Student: The target is the ferredoxin subunit of a bacterial biphenyl dioxygenase system: MKFTRVCDRRDVPEGEALKVESGGTSVAIFNVDGELFATQDRCTHGDWSLSDGGYLEGDVVECSLHMGKFCVRTGKVKSPPPCEALKIFPIRIEDNDVLVDFEAGYLAP

The starting design is an 84-residue minibinder: ESLEEFFYRLLGIKKELLALIDEGRYREVERILEEALRENASRELSERVMREYRRSMGDEARARRVVLGAFHALYRMAYRRSLQ

Predicted starting complex, target first:
Amino acid sequence: MKFTRVCDRRDVPEGEALKVESGGTSVAIFNVDGELFATQDRCTHGDWSLSDGGYLEGDVVECSLHMGKFCVRTGKVKSPPPCEALKIFPIRIEDNDVLVDFEAGYLAP
Amino acid sequence: ESLEEFFYRLLGIKKELLALIDEGRYREVERILEEALRENASRELSERVMREYRRSMGDEARARRVVLGAFHALYRMAYRRSLQ
Repeated sequence: MKFTRVCDRRDVPEGEALKVESGGTSVAIFNVDGELFATQDRCTHGDWSLSDGGYLEGDVVECSLHMGKFCVRTGKVKSPPPCEALKIFPIRIEDNDVLVDFEAGYLAP
Repeated sequence: ESLEEFFYRLLGIKKELLALIDEGRYREVERILEEALRENASRELSERVMREYRRSMGDEARARRVVLGAFHALYRMAYRRSLQ
């Protein structure tokens, strides 16, 4: 595991998302009821940022390009047109530091 | 203007408004938001959003939620129009 500090946890307000990048990999961090989740930032249906161009409602993010929906906890598709899940990333909070392992993106079982 | 160019232009405005809210500049947000809605939204949507925004002034979290919701509604509207 190779965790990189990406932001302060207060940089991601409840119900919002933040894009973080390292080594050419973009990750979206979502705050759902005070808990942080990390997915790939790009929608699997179209090349569109979920942090910048999505809308988080509960634990579901809706991509604004084609209105596809994903669960941010697992990356799984909740609504078409996407048919591929988002990769999720290991994320950890140490005090107020948010850390992500950008090399360990995976598909939830 | 393509749908993608329109979305990027709206994204820029959204980011500006969120930054102004973070700085406590709610009157500036009101003016910019109302202009963006006037140019891009139905009268009904514009009136609902501005009513909610004015109620949220001084409450950073609530104001941010209003702005985020407004721009998502604009994206949905533009997407639906592009299908016609």

How does it sit on the target?

Tutor: Every structure and outcome here is computed, and none is measured in an assay. The binder uses helices 1 and 4. On helix 1, Phe7 and Tyr8 lie against target Trp48, with Phe7 also reaching target Leu65, while Leu11, Lys14 and Lys15 gather around target Asp52. On helix 4, Arg64 and Leu68 meet target Glu16, His72 and Arg76 engage target Glu62, and Tyr75 and Tyr79 cover the target's Ser64 to Met67 stretch. This design is the baseline until a variant beats it.

Student: Are the binder replacements Lys14Arg, Arg65Met and Tyr79Glu a good or bad idea for binding?

Tutor: A bad idea: predicted binding drops sharply. Binder Lys14 normally hydrogen-bonds to the backbone of target Asp52, Arg65 has no steady contact, and Tyr79 rests on target Leu65, His66 and Met67. The variant cannot be placed reliably. Putting a carboxylate against that largely nonpolar patch is a plausible cause, though the replacements are not separated.

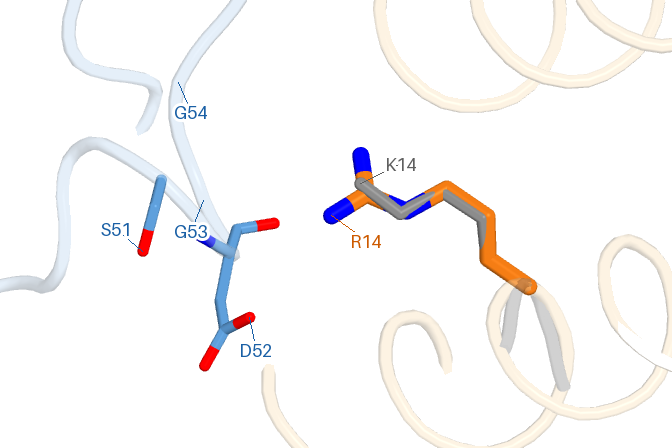
Lys14Arg is laid onto the earlier design's pose, with the old side chain gray, the new one orange and target Ser51, Asp52, Gly53 and Gly54 blue. The close-ups each come from a single predicted structure, whose polar contacts are dashed; the discussion ignores those that don't recur across predictions.

Student: Is His72Met with Arg76Met predicted to improve on the baseline?

Tutor: No, it is a large predicted step backward. Binder His72 hydrogen-bonds to target Glu62, and Arg76 forms a salt bridge with the same carboxylate. Methionine can replace neither interaction, which may be why no convincing binding arrangement emerges.

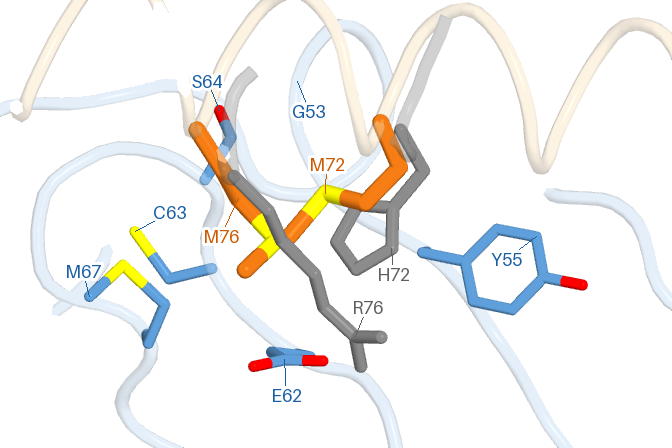
His72Met and Arg76Met are shown with target Tyr55, Glu62, Ser64 and Met67.

Student: With Phe7Leu, Arg64His and Arg65Met, does the binder hold on as well as before?

Tutor: No, it is predicted to hold less well, and its position is uncertain. Leucine offers target Trp48 and Leu65 less surface than phenylalanine does. Histidine, shorter and mostly neutral, is unlikely to keep the arginine's salt bridge to target Glu16. Either could contribute.

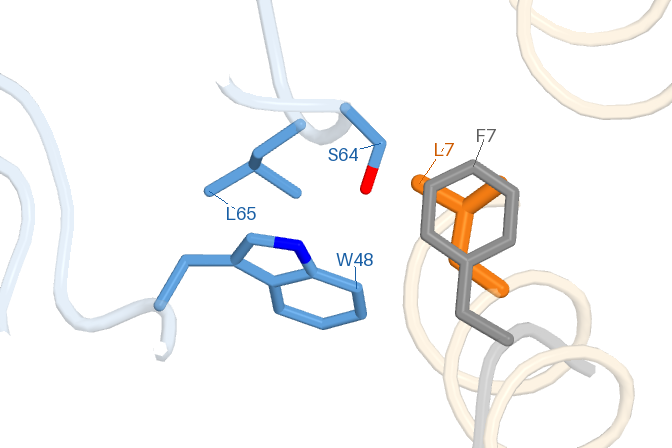
Phe7Leu is shown with target Trp48, Ser64 and Leu65.

Student: Arg64Val and Arg76Lys: good idea or bad?

Tutor: Bad, with a steep fall in computed binding. These arginines form salt bridges to target Glu16 and Glu62, respectively. Valine removes one charge, and lysine keeps the other with less reach. Both bridges may suffer, but there is no dependable structure to confirm it.

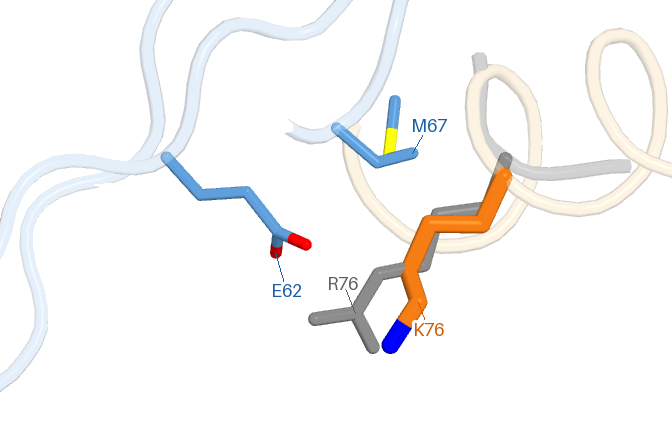
Arg76Lys is shown with target Glu62 and Met67.

Student: Do Phe7Tyr, Arg76Met and Tyr79Lys make an improvement?

Tutor: No, the prediction is far worse, with no trustworthy placement. The variant adds a hydroxyl to the ring beside target Trp48, removes a charge paired with target Glu62, and takes away the ring covering target His66 and Met67. The blame cannot be divided among them.

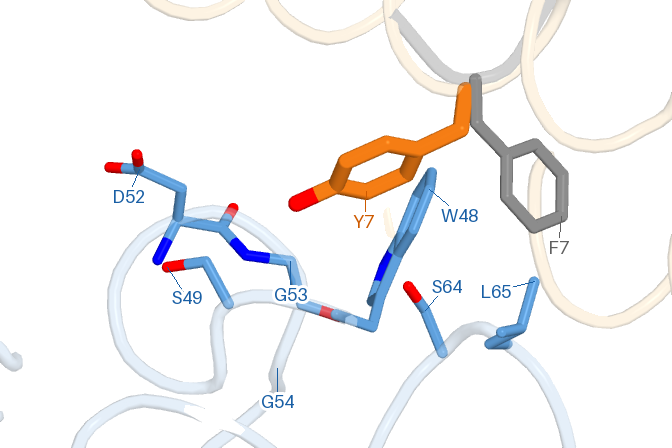
Phe7Tyr is laid onto the earlier design's pose, with target Trp48, Gly53, Ser64 and Leu65.

Student: Does a variant with Gly69Tyr and His72Tyr still hold on as well?

Tutor: Yes, about as well in the prediction, so the baseline stays. Binder Gly69 only grazes target Tyr55, whereas Tyr69 lies against it. Binder Tyr72 keeps the hydrogen bond to target Glu62 and adds contact with target Ser64. Extra contact brings no clear gain here.

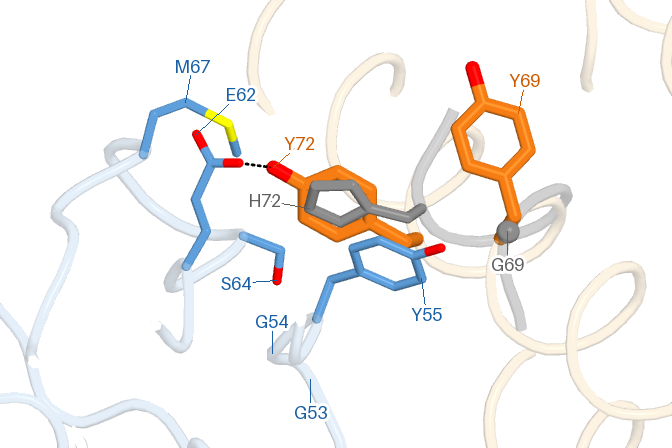
His72Tyr and Gly69Tyr are shown with target Gly53, Tyr55, Glu62 and Ser64.

Student: Is combining Lys14Gly, Leu68Lys and Tyr79Gln a good idea?

Tutor: No, expected binding falls a long way, and the complex is uncertain. Glycine has no side chain to reach the backbone of target Asp52 and may loosen helix 1. Glutamine lacks tyrosine's broad face for the target's Leu65 to Met67 patch. Lysine could suit target Glu16, but its own effect is hidden.

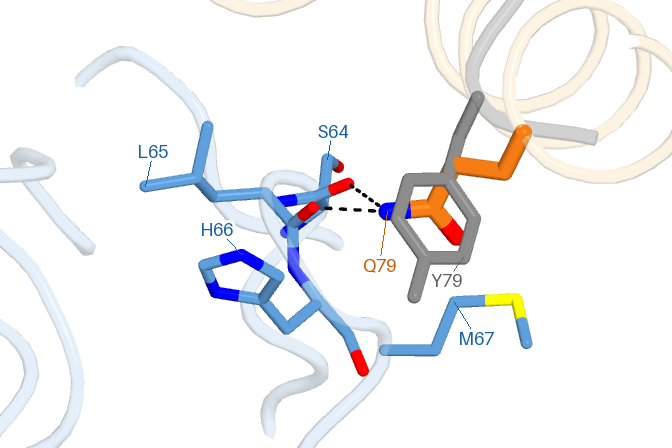
Tyr79Gln is shown with target Ser64, Leu65, His66 and Met67.

Student: Would Glu4Leu, Leu68Val and His72Tyr improve on the baseline?

Tutor: No, they are a major predicted setback, leaving no reliable contacts to read. Binder Tyr72 is tolerated alongside Tyr69, so the other replacements or the combination may be responsible. Binder Glu4 only brushes target Trp48, while Leu68 leans on target Glu16. Valine is shorter there and less suited to a helix.

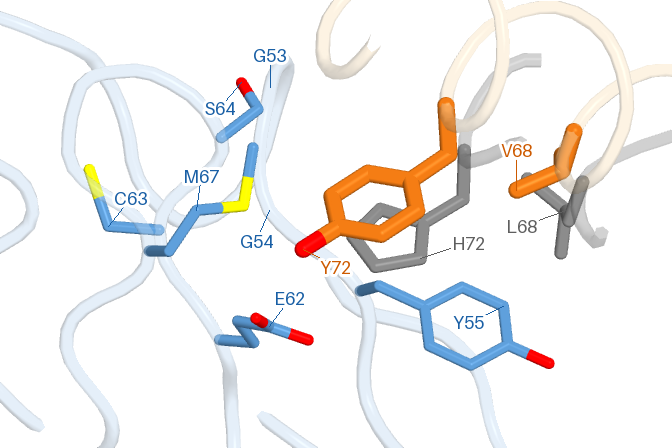
His72Tyr and Leu68Val are shown with target Tyr55, Glu62, Ser64 and Met67.

Student: Does the binder keep its hold with Leu3Phe and Leu68Arg?

Tutor: Yes, and it is predicted to hold better, making this the new baseline. Binder Leu3 has no steady contact, but Phe3 reaches target Leu65, while binder Phe7 trades that contact for target Gly53. Where leucine merely touches target Glu16, Arg68 forms a salt bridge and also hydrogen-bonds to the backbone of target Gly15. Both replacements look chemically well matched, and either may supply the gain.

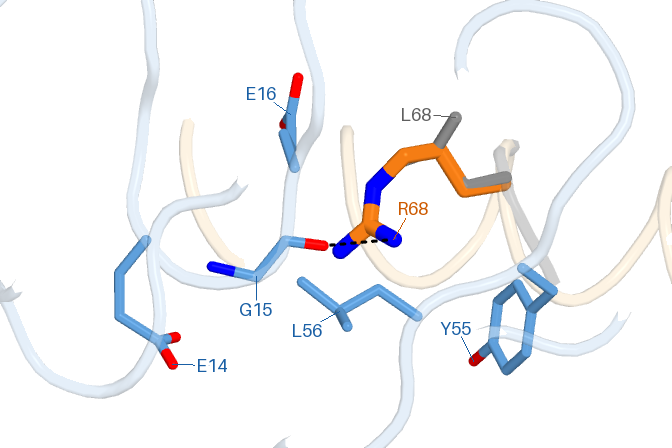
Leu68Arg is shown with target Gly15, Glu16 and Tyr55.

Student: From that baseline, are Tyr8Arg and Arg68Lys a good or bad idea?

Tutor: A bad idea, as modelled binding drops greatly. Binder Arg8 still lies against target Trp48. Binder Lys68 keeps the salt bridge to target Glu16 but loses the snug contact there and the bond to target Gly15. Binder Glu4 also slips off target Trp48. These modest changes do not fully explain so large a drop.

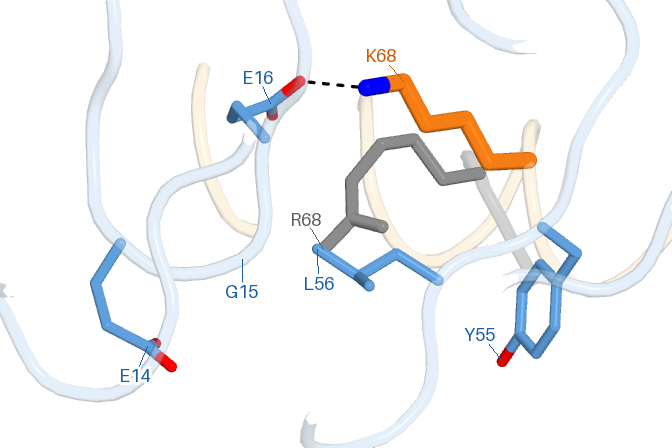
Arg68Lys is shown with target Gly15, Glu16 and Tyr55.

Student: Is the variant with Phe7Gln, Arg68Lys and Tyr75His an improvement?

Tutor: Yes, a large predicted improvement, and all three carry forward. Binder Gln7 stays against target Trp48, touches Leu65 and hydrogen-bonds to the backbone of target Ser64, which phenylalanine's ring cannot do. Binder His75 meets target Trp48 as well as Ser64. Elsewhere, binder Phe3 reaches target His66, Tyr8 bonds to the backbone of target Asp47, and Leu11 meets target Trp48. Since binder Lys68 again keeps only its salt bridge, a better fit around positions 7 and 75 is the likelier explanation.

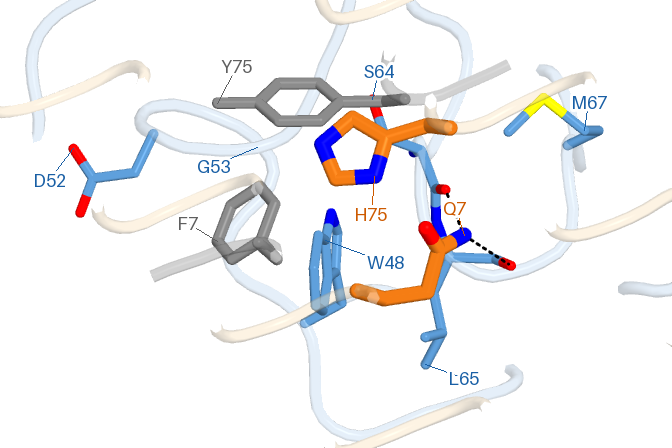
Phe7Gln and Tyr75His are shown with target Trp48, Ser64, Leu65 and Met67.

Student: With Tyr8Arg, Glu35Arg and Glu60Val added, does it hold on as well?

Tutor: Yes, better still by prediction, so this becomes the baseline. Binder Arg8 keeps tyrosine's contact with target Trp48 and its bond to the backbone of target Asp47. Binder Leu11 gains target Gly53, while His75 loses target Trp48. Binder positions 35 and 60 make no steady contact before or after. Contacts explain little, though all three replacements make the binder more positive, which may suit this acidic site. Arg8 and Lys68 also occur together in a much poorer variant, so their surroundings evidently matter.

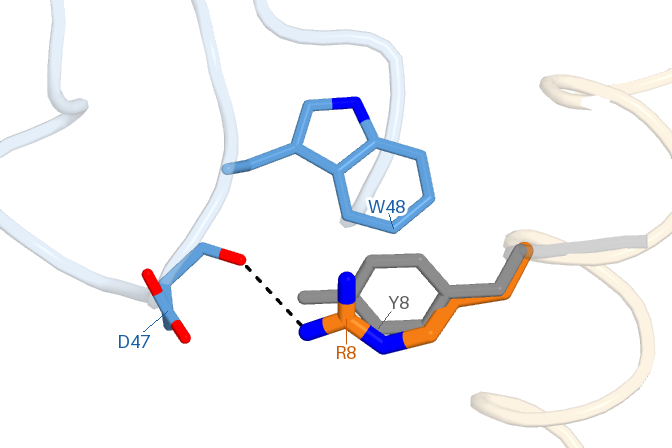
Tyr8Arg is shown with target Asp47 and Trp48.

Student: Lys14Glu, Arg64Lys and His75Ser: good or bad for binding?

Tutor: Bad; predicted affinity falls sharply. Binder Glu14 contacts target Tyr55 instead of bonding to the backbone of target Asp52. Lys64 loses the bridge to target Glu16, and little Ser75 only skims target Ser64 and Met67. Binder His72 loses packing too, suggesting a looser fit along helix 4.

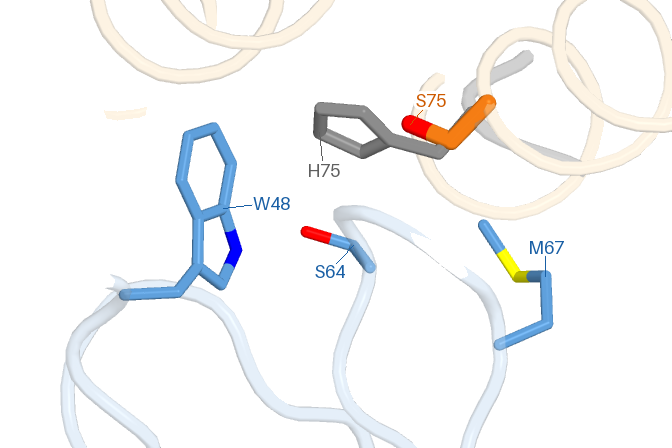
His75Ser is shown with target Trp48, Ser64 and Met67.

Student: Do Arg8Leu, Arg64His and His72Arg improve on the baseline?

Tutor: No, they are a predicted step backward. Binder Arg72 makes salt bridges to target Glu57 and Glu62, but Leu8 loses the backbone bond to target Asp47, and His64 loses target Glu16. The losses may outweigh the new bridges, although Arg72 cannot be judged alone.

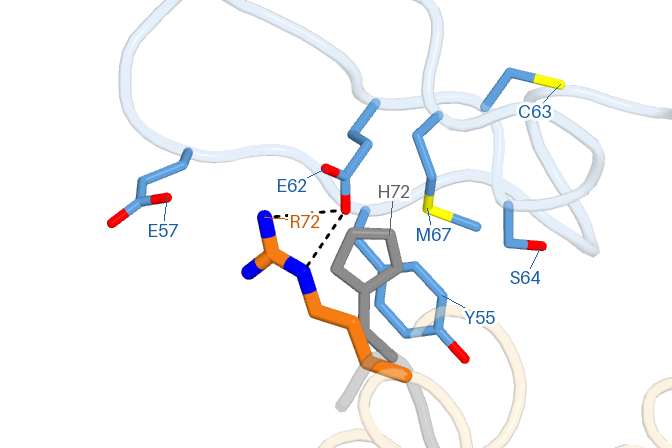
His72Arg is shown with target Tyr55, Glu57 and Glu62.

Student: Is the hold as good with Glu4Ser and Leu11Tyr?

Tutor: No, the computed hold is far weaker. Binder Ser4 gives up only glancing contacts, and Tyr11 meets target Trp48, Asp52 and Gly53 just as leucine does. Binder Lys15 stops packing against target Asp52. The larger ring may crowd that spot, but the contacts leave the size of the loss unexplained.

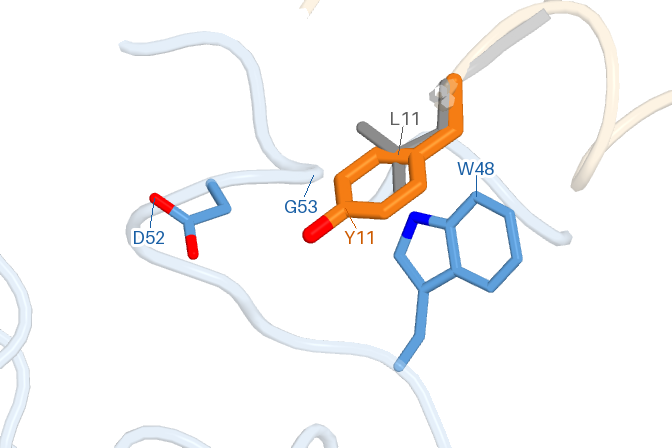
Leu11Tyr is shown with target Trp48, Asp52 and Gly53.

Student: Are Phe3Glu, Arg8Trp and His72Val a good idea?

Tutor: No, modelled binding drops heavily. Binder Glu3 scarcely reaches target Leu65 and His66, and Trp8 keeps target Trp48 but loses the bond to Asp47. Binder Val72 retains only target Tyr55, giving up the hydrogen bond to Glu62. Each site loses something, so all may contribute.

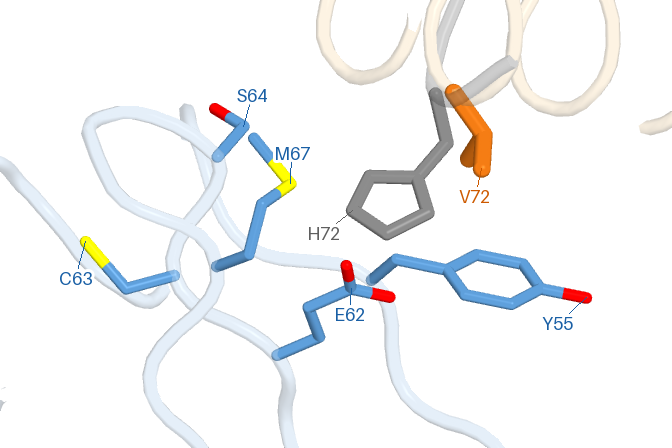
His72Val is shown with target Tyr55, Glu62, Ser64 and Met67.

Student: Would Phe3Leu, Gln7Phe and His75Met be an improvement?

Tutor: No, the prediction is worse. Binder Leu3 lets go of target Leu65 and His66. Phe7 touches target Ser64 and Leu65 but lacks glutamine's bonds to their backbone, while Met75 keeps contact with target Ser64. Binder Lys15 also loses its bridge to target Asp52. Nonpolar contact seems an incomplete substitute for what is lost.

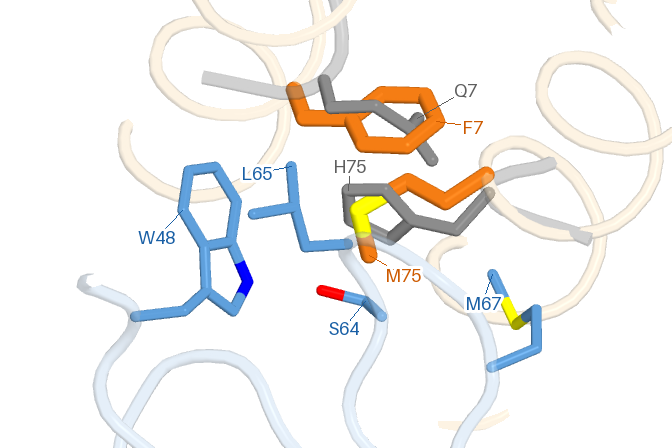
Gln7Phe and His75Met are shown with target Trp48, Ser64, Leu65 and Met67.

Student: Does the variant with Gln7Phe, Arg8Tyr and Ser46Val hold on as well as the baseline?

Tutor: No, it is expected to hold far less well, and its placement is unresolved. Removing binder Gln7's bonds to the target backbone could contribute. Binder Tyr8 works in an earlier baseline, and Ser46, on helix 3, has no steady target contact, so any effect there is probably indirect.

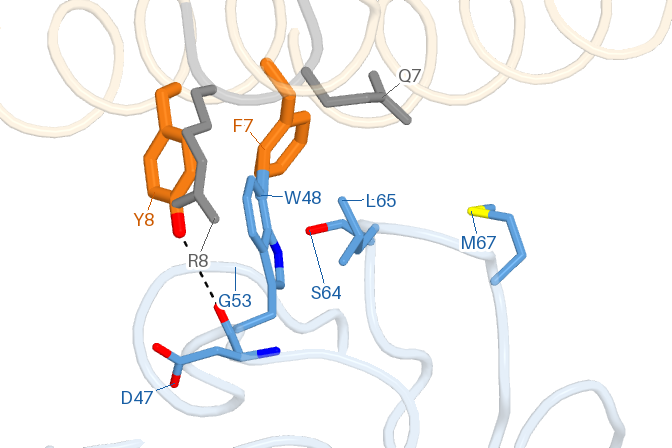
Gln7Phe and Arg8Tyr are shown with target Asp47, Trp48, Ser64 and Leu65.

Student: Which design comes out best overall?

Tutor: The one carrying Leu3Phe, Phe7Gln, Tyr8Arg, Glu35Arg, Glu60Val, Leu68Lys and Tyr75His. It is predicted to bind far better than the start, with a confidently modelled interface. Its sequence is: ESFEEFQRRLLGIKKELLALIDEGRYREVERILERALRENASRELSERVMREYRRSMGDVARARRVVKGAFHALHRMAYRRSLQ

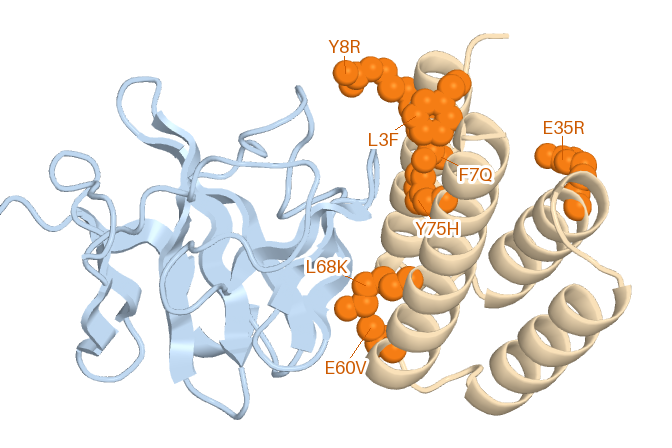
The final complex has the target in pale blue and the binder in pale orange, with side chains that differ from the start as orange spheres.

Student: What does this target want from a binder?

Tutor: On helix 1, the predictions favor an aromatic ring at position 3 against target Leu65 and His66, and side chains at 7 and 8 that lie on target Trp48 while hydrogen-bonding to nearby backbone, as glutamine and arginine do. Binder Leu11, Lys14 and Lys15 surround target Asp52.

On helix 4, they favor positive charges facing the target's glutamates: Arg64 and a lysine or arginine at 68 for target Glu16, and Arg76 for target Glu62. Position 72 suits a ring that can hydrogen-bond to that same glutamate, while binder His75 meets target Ser64 and binder Tyr79 covers target His66 and Met67.

The predictions disfavor variants that replace binder Arg64 or Arg76, even with lysine, remove the ring at 79, enlarge Leu11, or put glutamate at 3 or 14. Because the replacements come in groups, these preferences are inferences, and each may depend on the neighboring side chains.